Client: The target is a DUF5082 domain-containing protein from Bacillus, possibly a single domain of it: MSHESTLNHIHSTINQKLTDVESRIERVKTAKKEIEKEHETGIVEIRQILHPHLNSHWTGDFANDFDDERDEAHTSMYNIVNGKYEGYISQLERKIFALEIEKHSLELAGAAAKEADHLLSLGEKAVDQLSDKLRSIKNSWSWF

The starting antibody Fv, numbered sequentially along each chain, is: VH: QVQLQESGPGLVKPSQTLSLTCSFSGFSPSSSLIFEGWIRQPSGKGLEWLAYILGPIIAFYNPSLKSRLTISKDTSKNQVSLKITSVTAADTAVYFCARANNRIIEYWGQGTLVTVSS VL: DIQMTQSTSSLSASVGDRVTITCRASQRLYTELAWYQQKPGKAVKLLIYYADELRSGVPSRFSGSGSGTDYTLTISSLQQEDFATYFCQQLKEESSTFGQGTKLEIK

The predicted pose of the binder on its target:
Amino acid sequence: MSHESTLNHIHSTINQKLTDVESRIERVKTAKKEIEKEHETGIVEIRQILHPHLNSHWTGDFANDFDDERDEAHTSMYNIVNGKYEGYISQLERKIFALEIEKHSLELAGAAAKEADHLLSLGEKAVDQLSDKLRSIKNSWSWF
Amino acid sequence: QVQLQESGPGLVKPSQTLSLTCSFSGFSPSSSLIFEGWIRQPSGKGLEWLAYILGPIIAFYNPSLKSRLTISKDTSKNQVSLKITSVTAADTAVYFCARANNRIIEYWGQGTLVTVSS
Amino acid sequence: DIQMTQSTSSLSASVGDRVTITCRASQRLYTELAWYQQKPGKAVKLLIYYADELRSGVPSRFSGSGSGTDYTLTISSLQQEDFATYFCQQLKEESSTFGQGTKLEIK
């Protein structure tokens, strides 16, 4: 493969992977926003359990016992729902972090490829430098 | 077994460059998100992260110190080095090397004291 | 930056006591928090990660809890070897920040 052909392959691979990683970041961020909205909604719905729509004739000491169990159920349900959503958001944040690291690595590879573009443009006098640069890129990033 | 060993100068004069080296041994080949780096603690104060590196290429620096910091890794020796330029008395601290999975620091060195004094 | 506050700088307790150390973040962490133990002259030890996950080899008397901005480390029955300084660390941002530390001393 010629140096020009090798460098074209490197650019194509970087561009494809950048597009893919940026798309995945956007999708994970969108999913996180949706879960954050669902977290808010779930908390509002749990708060409403403290003030149920009572269509029954429930009164007296039995009603007091029911209110105590409702408060305990509300606290337990709040902890379960809150813990569930915080856990999902934490997992999505870890995924975003890993994807941002991949993106940063691709950006560094892109800068190295642009340096190789310059060396290629210098022609025969920079052939050895270009060869060394392309080897460096292939050694530093396993995508190529 | 696993070891992190800091090596540093002990005493550095103001305006000079502080150089630290950490040797990592006993670790399996790294996963994709193993970070190695440096944290410091001035006497009687809290912990301050300085820099970490993922492999030999991807470095992250504390923004308040970034202009003075250089982190590098020699993969053949499993050594991570930190340089801090233009040191002052404010750089006197115990310096810890660290190995993190993501941002969770699973292993710390014992620390090496560096004093910046005339 | 996410600021981490450990409002208690020093805490006195006796062996056998239940001890709770708190850490507050300036914004919601979504359980992205770790706890560390520091003793003079020794390597710092990771105790808890992701707010409540106990690291392998850490005694079960240590536990973590919390959500949102408020997190706690609990030692259920204090042992002699537990007198140390304890730090929290936020794991949410790339630029990790630590609490100021809480020194646990013998009463």

Consultant: Every structure and binding outcome discussed here is a computational prediction rather than a measurement.

Client: The first mutant is VH I57L+I58Y with VL E32L+Y50S. What happens?

Consultant: VH I57 rests against target L108, S140 and W141, and VH I58 against target H104 and S105. VL E32 hydrogen-bonds to target S90 and forms a salt bridge with target R94, which VL Y50 also touches. Predicted binding is reduced, so the starting design remains our reference, the best so far. No reliable pose emerges, leaving the cause unclear.

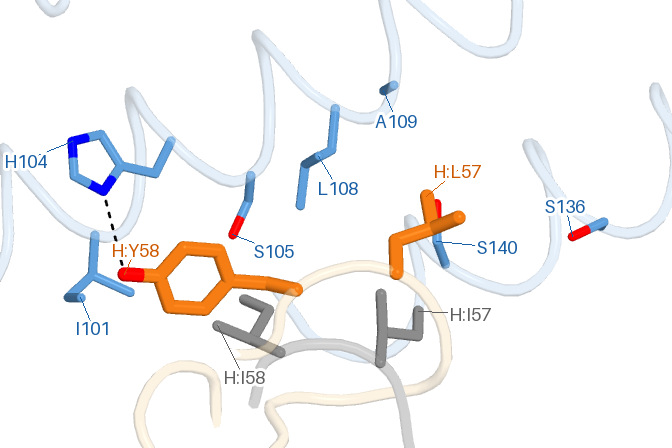
VH I57L+I58Y near target H104, S105, L108 and S140, with old side chains gray, new ones orange and target residues blue. Dashes in these pictures mark polar contacts in a single prediction; the discussion ignores those that don't recur across predictions.

Client: What about VH L54Y+I105P?

Consultant: VH L54 only grazes target I101, and VH I105 has no lasting target contact. This mutant ranks higher and becomes the reference. VH Y54 packs against target I101, plausibly because its ring reaches farther over that hydrophobic side chain. VH P105 makes no steady contact but might stiffen its loop, so either substitution could contribute.

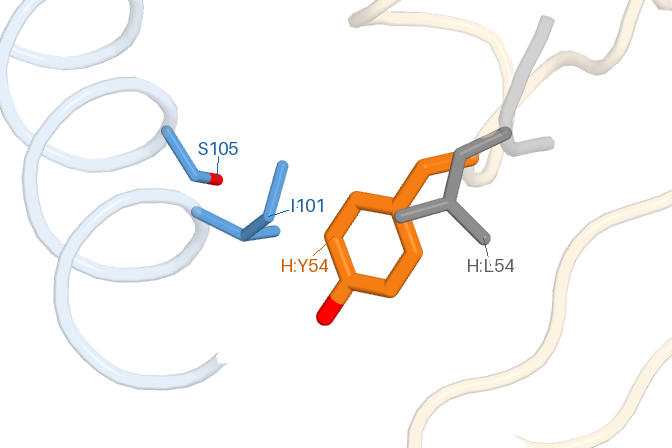
VH L54Y beside target I101 and S105.

Client: How does VH F35M+Y54S+I58M with VL Y30L fare?

Consultant: VH F35 touches target F97 and I101, VH Y54 shares target I101, and VH I58 meets target H104 and S105. VL Y30 contacts target E86 and makes a backbone hydrogen bond with target S90. The predicted effect is strongly negative, and the binder cannot be placed with confidence. Removing three aromatic rings together may strip away too much packing surface.

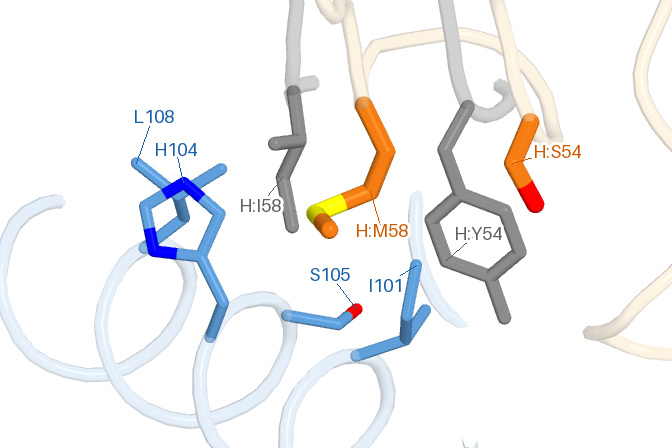
VH Y54S+I58M with target I101, H104, S105 and L108.

Client: And VH R103V with VL Y30S+E32Q+Y50Q?

Consultant: VH R103 lies against target F97. VL Y30 contacts target E86 and S90, VL E32 engages target S90 and R94, and VL Y50 hydrogen-bonds to that arginine. The mutant ranks lower. In a shifted pose, VH V103 meets target R94, VL S30 hydrogen-bonds to target E86, VL Q32 to target G87 and R94, and VL Q50 touches target Q91. However, VH L33 and VH F35 both lose target F97, suggesting that the new polar contacts cannot replace hydrophobic packing.

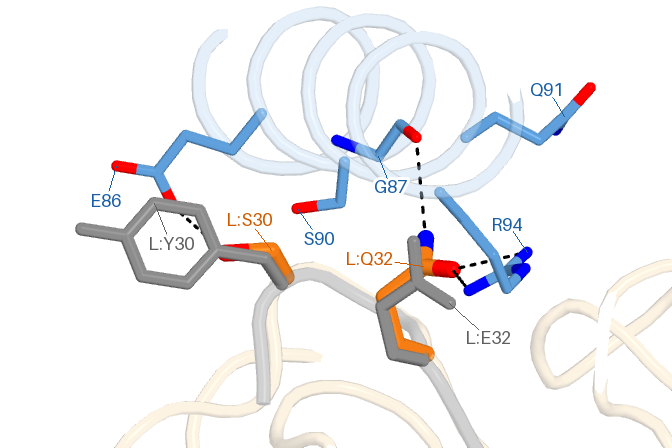
VL Y30S+E32Q near target E86, G87, S90 and R94, with the old binder overlaid on the new pose.

Client: What does VL Y50W+K92P do?

Consultant: VL Y50 hydrogen-bonds to target R94, and VL K92 forms a salt bridge with target E93. The pair is predicted to diminish binding. VL W50 still touches the arginine but loses the hydrogen bond, while VL P92 has no steady contact. The bridge from VL E32 to target R94 also disappears, and VL E93 approaches the like-charged target E93. Poorer charge pairing is a likely explanation.

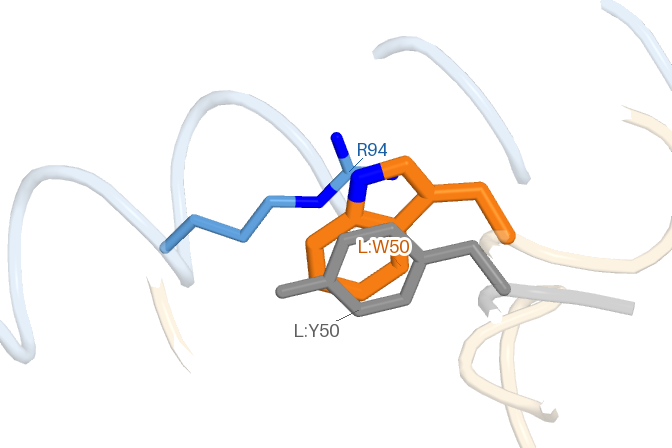
VL Y50W beside target R94.

Client: What comes of VH Y54V+I57L+F60V with VL E94V?

Consultant: VH Y54 and VH F60 both press on target I101, VH I57 touches target L108 and W141, and VL E94 has no stable partner on the target. Predicted binding is greatly reduced, with no trustworthy pose to inspect. Shrinking two rings around target I101 at once could be responsible, though four substitutions make that uncertain.

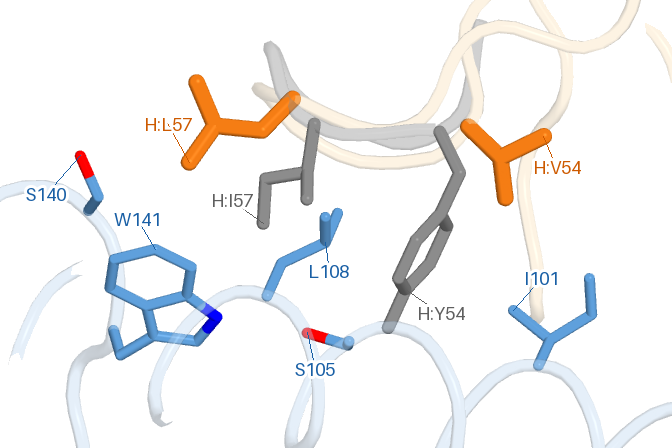
VH Y54V+I57L near target I101, L108, S140 and W141.

Client: Suppose VH F60V is paired with VL Y50P instead?

Consultant: VH F60 contacts target I101, while VL Y50 packs and hydrogen-bonds with target R94. Predicted binding is essentially unchanged, and the reference stays. Neither new residue keeps a steady contact, but VL Y49 picks up a hydrogen bond to target R94, which may compensate. Neither original ring appears indispensable here.

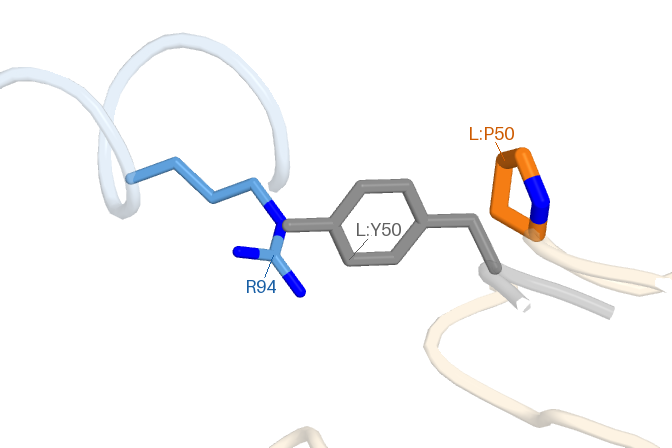
VL Y50P next to target R94.

Client: How about VH I58V with VL E32N?

Consultant: VH I58 touches target H104 and S105, and VL E32 bonds to target S90 and R94. This mutant ranks about level with the reference and is not kept. VH V58 retains target H104, and VL N32 retains the hydrogen bond to target S90. Target R94 loses both its salt bridge and its hydrogen bond from VL Y50, so those bonds seem dispensable in this combination.

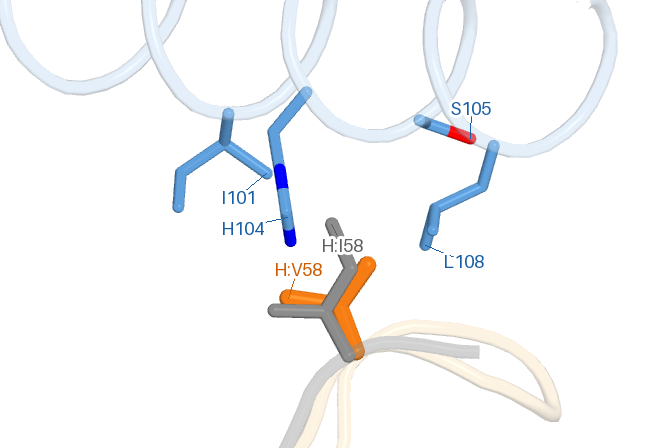
VH I58V among target I101, H104, S105 and L108.

Client: What is predicted for VH Y54L with VL Y50W?

Consultant: VH Y54 sits against target I101, and VL Y50 hydrogen-bonds to target R94. The predicted effect is negative. VH L54 hardly reaches its partner, and VL W50 offers packing without the hydrogen bond. VH L33 also loses target F97, and VL E32 again loses its salt bridge. Thinner packing or an unpaired glutamate could explain the drop.

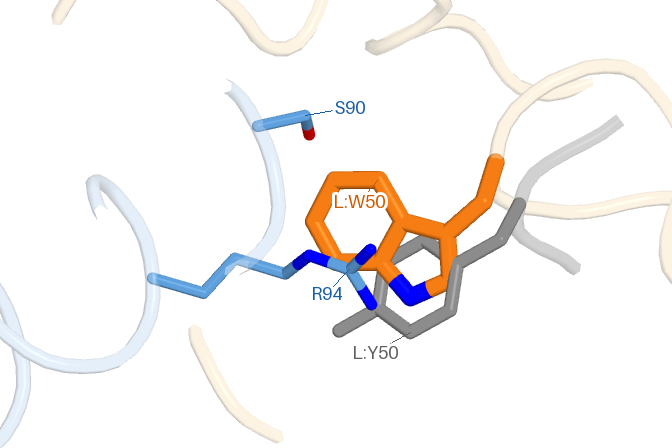
VL Y50W with target S90 and R94.

Client: And VH P56N with VL E32N?

Consultant: VH P56 just brushes target S140, while VL E32 engages target S90 and R94. Predicted binding is improved, making this the new reference. VH N56 remains peripheral, and VL N32 keeps only the hydrogen bond to target S90, so the contacts do not explain the gain. Since VL E32N with VH I58V is neutral, replacing the proline may help, perhaps by relaxing its loop.

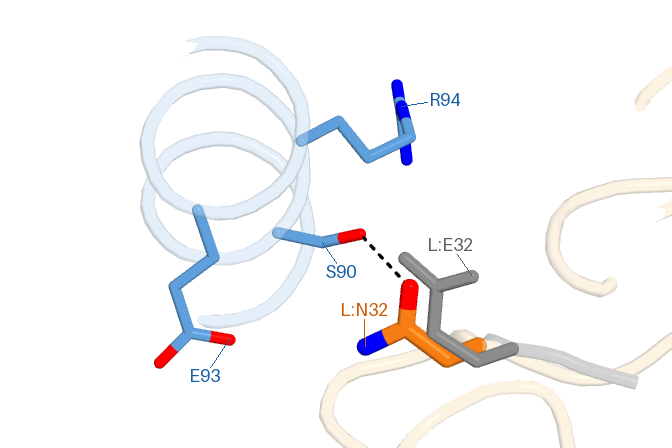
VL E32N near target S90, E93 and R94.

Client: Where does VH I58V+F60L+N102D with VL E94L land?

Consultant: VH I58 contacts target H104 and S105, and VH F60 contacts target I101. VH N102 skims target R94 and F97, while VL E94 makes no steady contact. The combination is predicted to boost binding and is carried forward as the reference. VH V58 and VH L60 keep those partners, VH D102 packs against target F97, and VL L94 lightly touches the same ring. VH F35 also gains contact with target I101. A closer fit around this hydrophobic patch seems plausible, but no single substitution can take the credit.

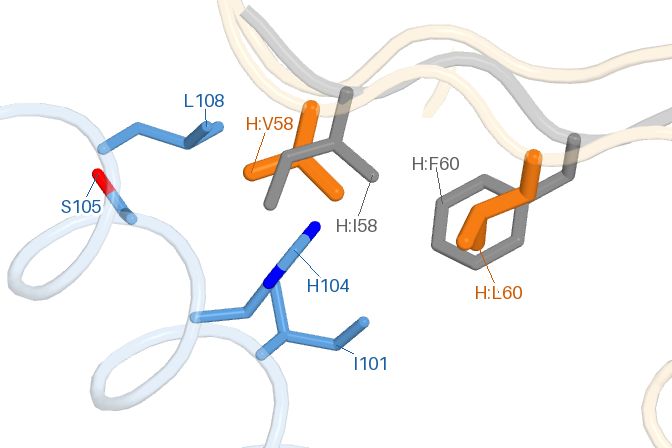
VH I58V+F60L with target I101, H104, S105 and L108.

Client: What follows from VH I57M with VL R28K?

Consultant: VH I57 touches target L108, S140 and W141, and VL R28 forms a salt bridge with target E86. The predicted effect is roughly neutral, so the reference holds. VH M57 loses target L108, and VL K28 has no steady contact despite keeping the charge. A hydrogen bond gained between VL Y50 and target R94 may offset these losses.

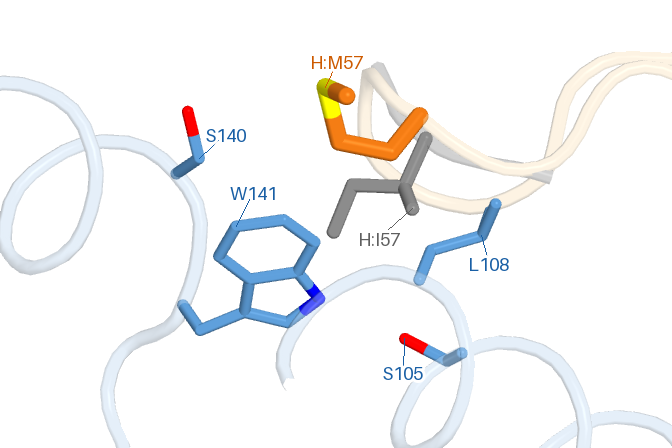
VH I57M near target L108, S140 and W141.

Client: How does VL T31H+N32W compare?

Consultant: VL T31 lightly contacts target G83, E86, G87 and S90, and VL N32 hydrogen-bonds to that serine. The mutant ranks lower. VL H31 stays marginal, whereas VL W32 spreads over target S90, E93 and R94 and hydrogen-bonds to the glutamate. The serine hydrogen bond disappears, and VH D102 loses target F97. The bulky indole may add local contact at the expense of the wider fit.

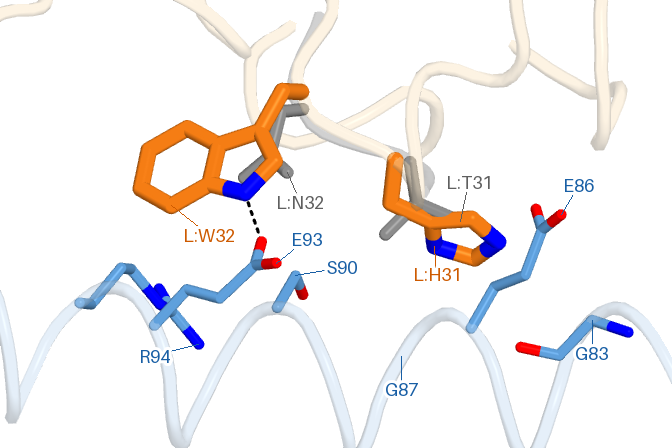
VL T31H+N32W with target E86, S90, E93 and R94.

Client: What about VH Y54I+V58L?

Consultant: VH Y54 lies on target I101, and VH V58 on target H104 and S105. Predicted binding is sharply reduced. Both new residues touch target I101, and VH L58 keeps target H104 but loses target S105. Meanwhile, VH F35 and VH L60 lose target I101. The new side chains may disrupt the shared packing there, suggesting that shape matters as well as hydrophobicity.

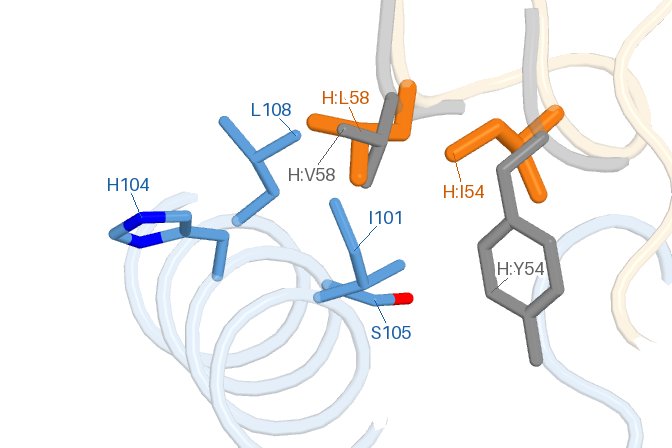
VH Y54I+V58L beside target I101, H104, S105 and L108.

Client: And VL R28H+Y50W?

Consultant: VL R28 pairs with target E86, and VL Y50 leans on target R94. Predicted binding is about the same, leaving the reference in place. VL H28 replaces the salt bridge with a hydrogen bond, and VL W50 preserves the packing. Tryptophan may be tolerated here because this reference has neither a VL Y50 hydrogen bond nor a VL E32 salt bridge to lose.

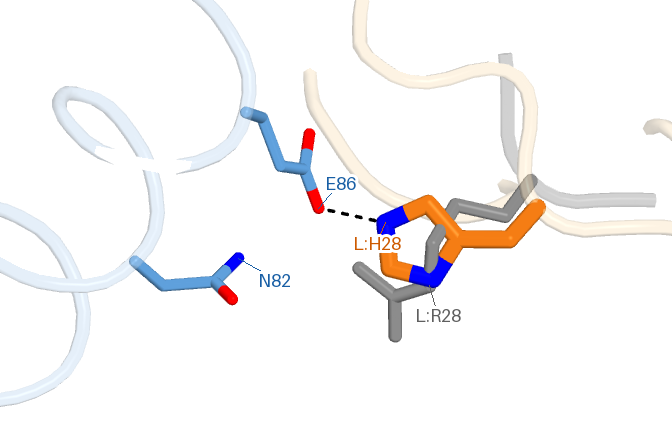
VL R28H near target N82 and E86.

Client: What happens with VH L33V+R103I?

Consultant: VH L33 covers target F97, A98 and I101, and VH R103 flanks target F97. These substitutions are predicted to diminish binding. The pose moves, placing VH V33 against target A98, L99 and E102, and VH I103 against target R94 and F97. VH F35 and VH D102 lose target F97, and VH L60 loses target I101. Both mutants replacing VH R103 shift, hinting that its long side chain helps position the binder, although neither isolates it.

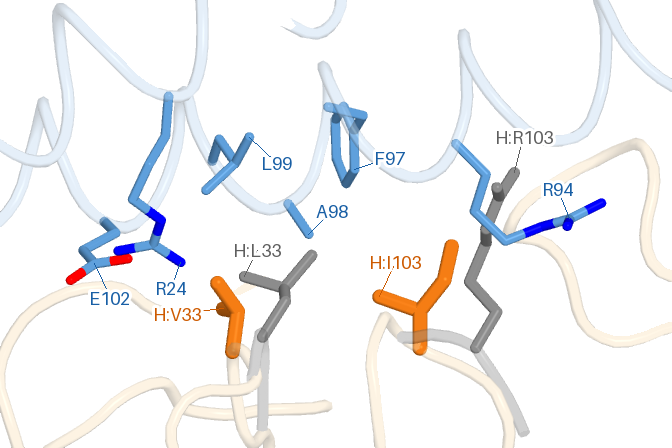
VH L33V+R103I near target R94, F97, A98, L99 and E102, with the old binder overlaid on the new pose.

Client: Which design is best overall?

Consultant: It carries VH L54Y+P56N+I58V+F60L+N102D+I105P and VL E32N+E94L. It ranks far higher than the start, with moderate confidence in its predicted interface. Its sequence is: VH: QVQLQESGPGLVKPSQTLSLTCSFSGFSPSSSLIFEGWIRQPSGKGLEWLAYIYGNIVALYNPSLKSRLTISKDTSKNQVSLKITSVTAADTAVYFCARANDRIPEYWGQGTLVTVSS VL: DIQMTQSTSSLSASVGDRVTITCRASQRLYTNLAWYQQKPGKAVKLLIYYADELRSGVPSRFSGSGSGTDYTLTISSLQQEDFATYFCQQLKELSSTFGQGTKLEIK

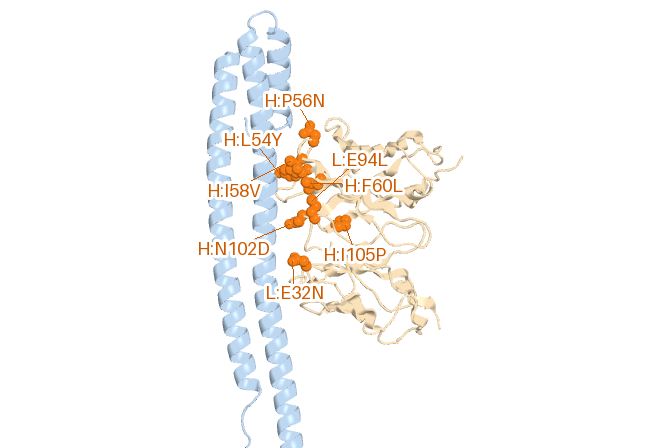
The whole final complex, with the target pale blue, the binder pale orange and side chains that differ from the start as orange spheres.

Client: What does this target want from a binder?

Consultant: The predictions favor close packing around target F97 and I101. Hydrophobic VH L33 and VH F35 span both, aromatic VH Y54 and aliphatic VH L60 cover the isoleucine, and VH D102 and the long VH R103 flank the phenylalanine. Farther along, compact VH V58 suits target H104 and S105, while hydrophobic VH I57 reaches target L108 and W141.

On the polar side, they favor a small hydrogen-bonding residue like VL N32 at target S90 and positive VL K92 opposite target E93. VL R28, the ring of VL Y30 and the backbone of VL G68 engage target E86. VL positions 28 and 50 and VH positions 57 and 60 allow some variation, depending on the other residues present.

The predictions argue against combinations that replace VH Y54, shorten VH L33 or VH R103, put tryptophan at VL 32, or put proline at VL 92. Every mutant carries several substitutions, so these preferences for individual positions remain inferences.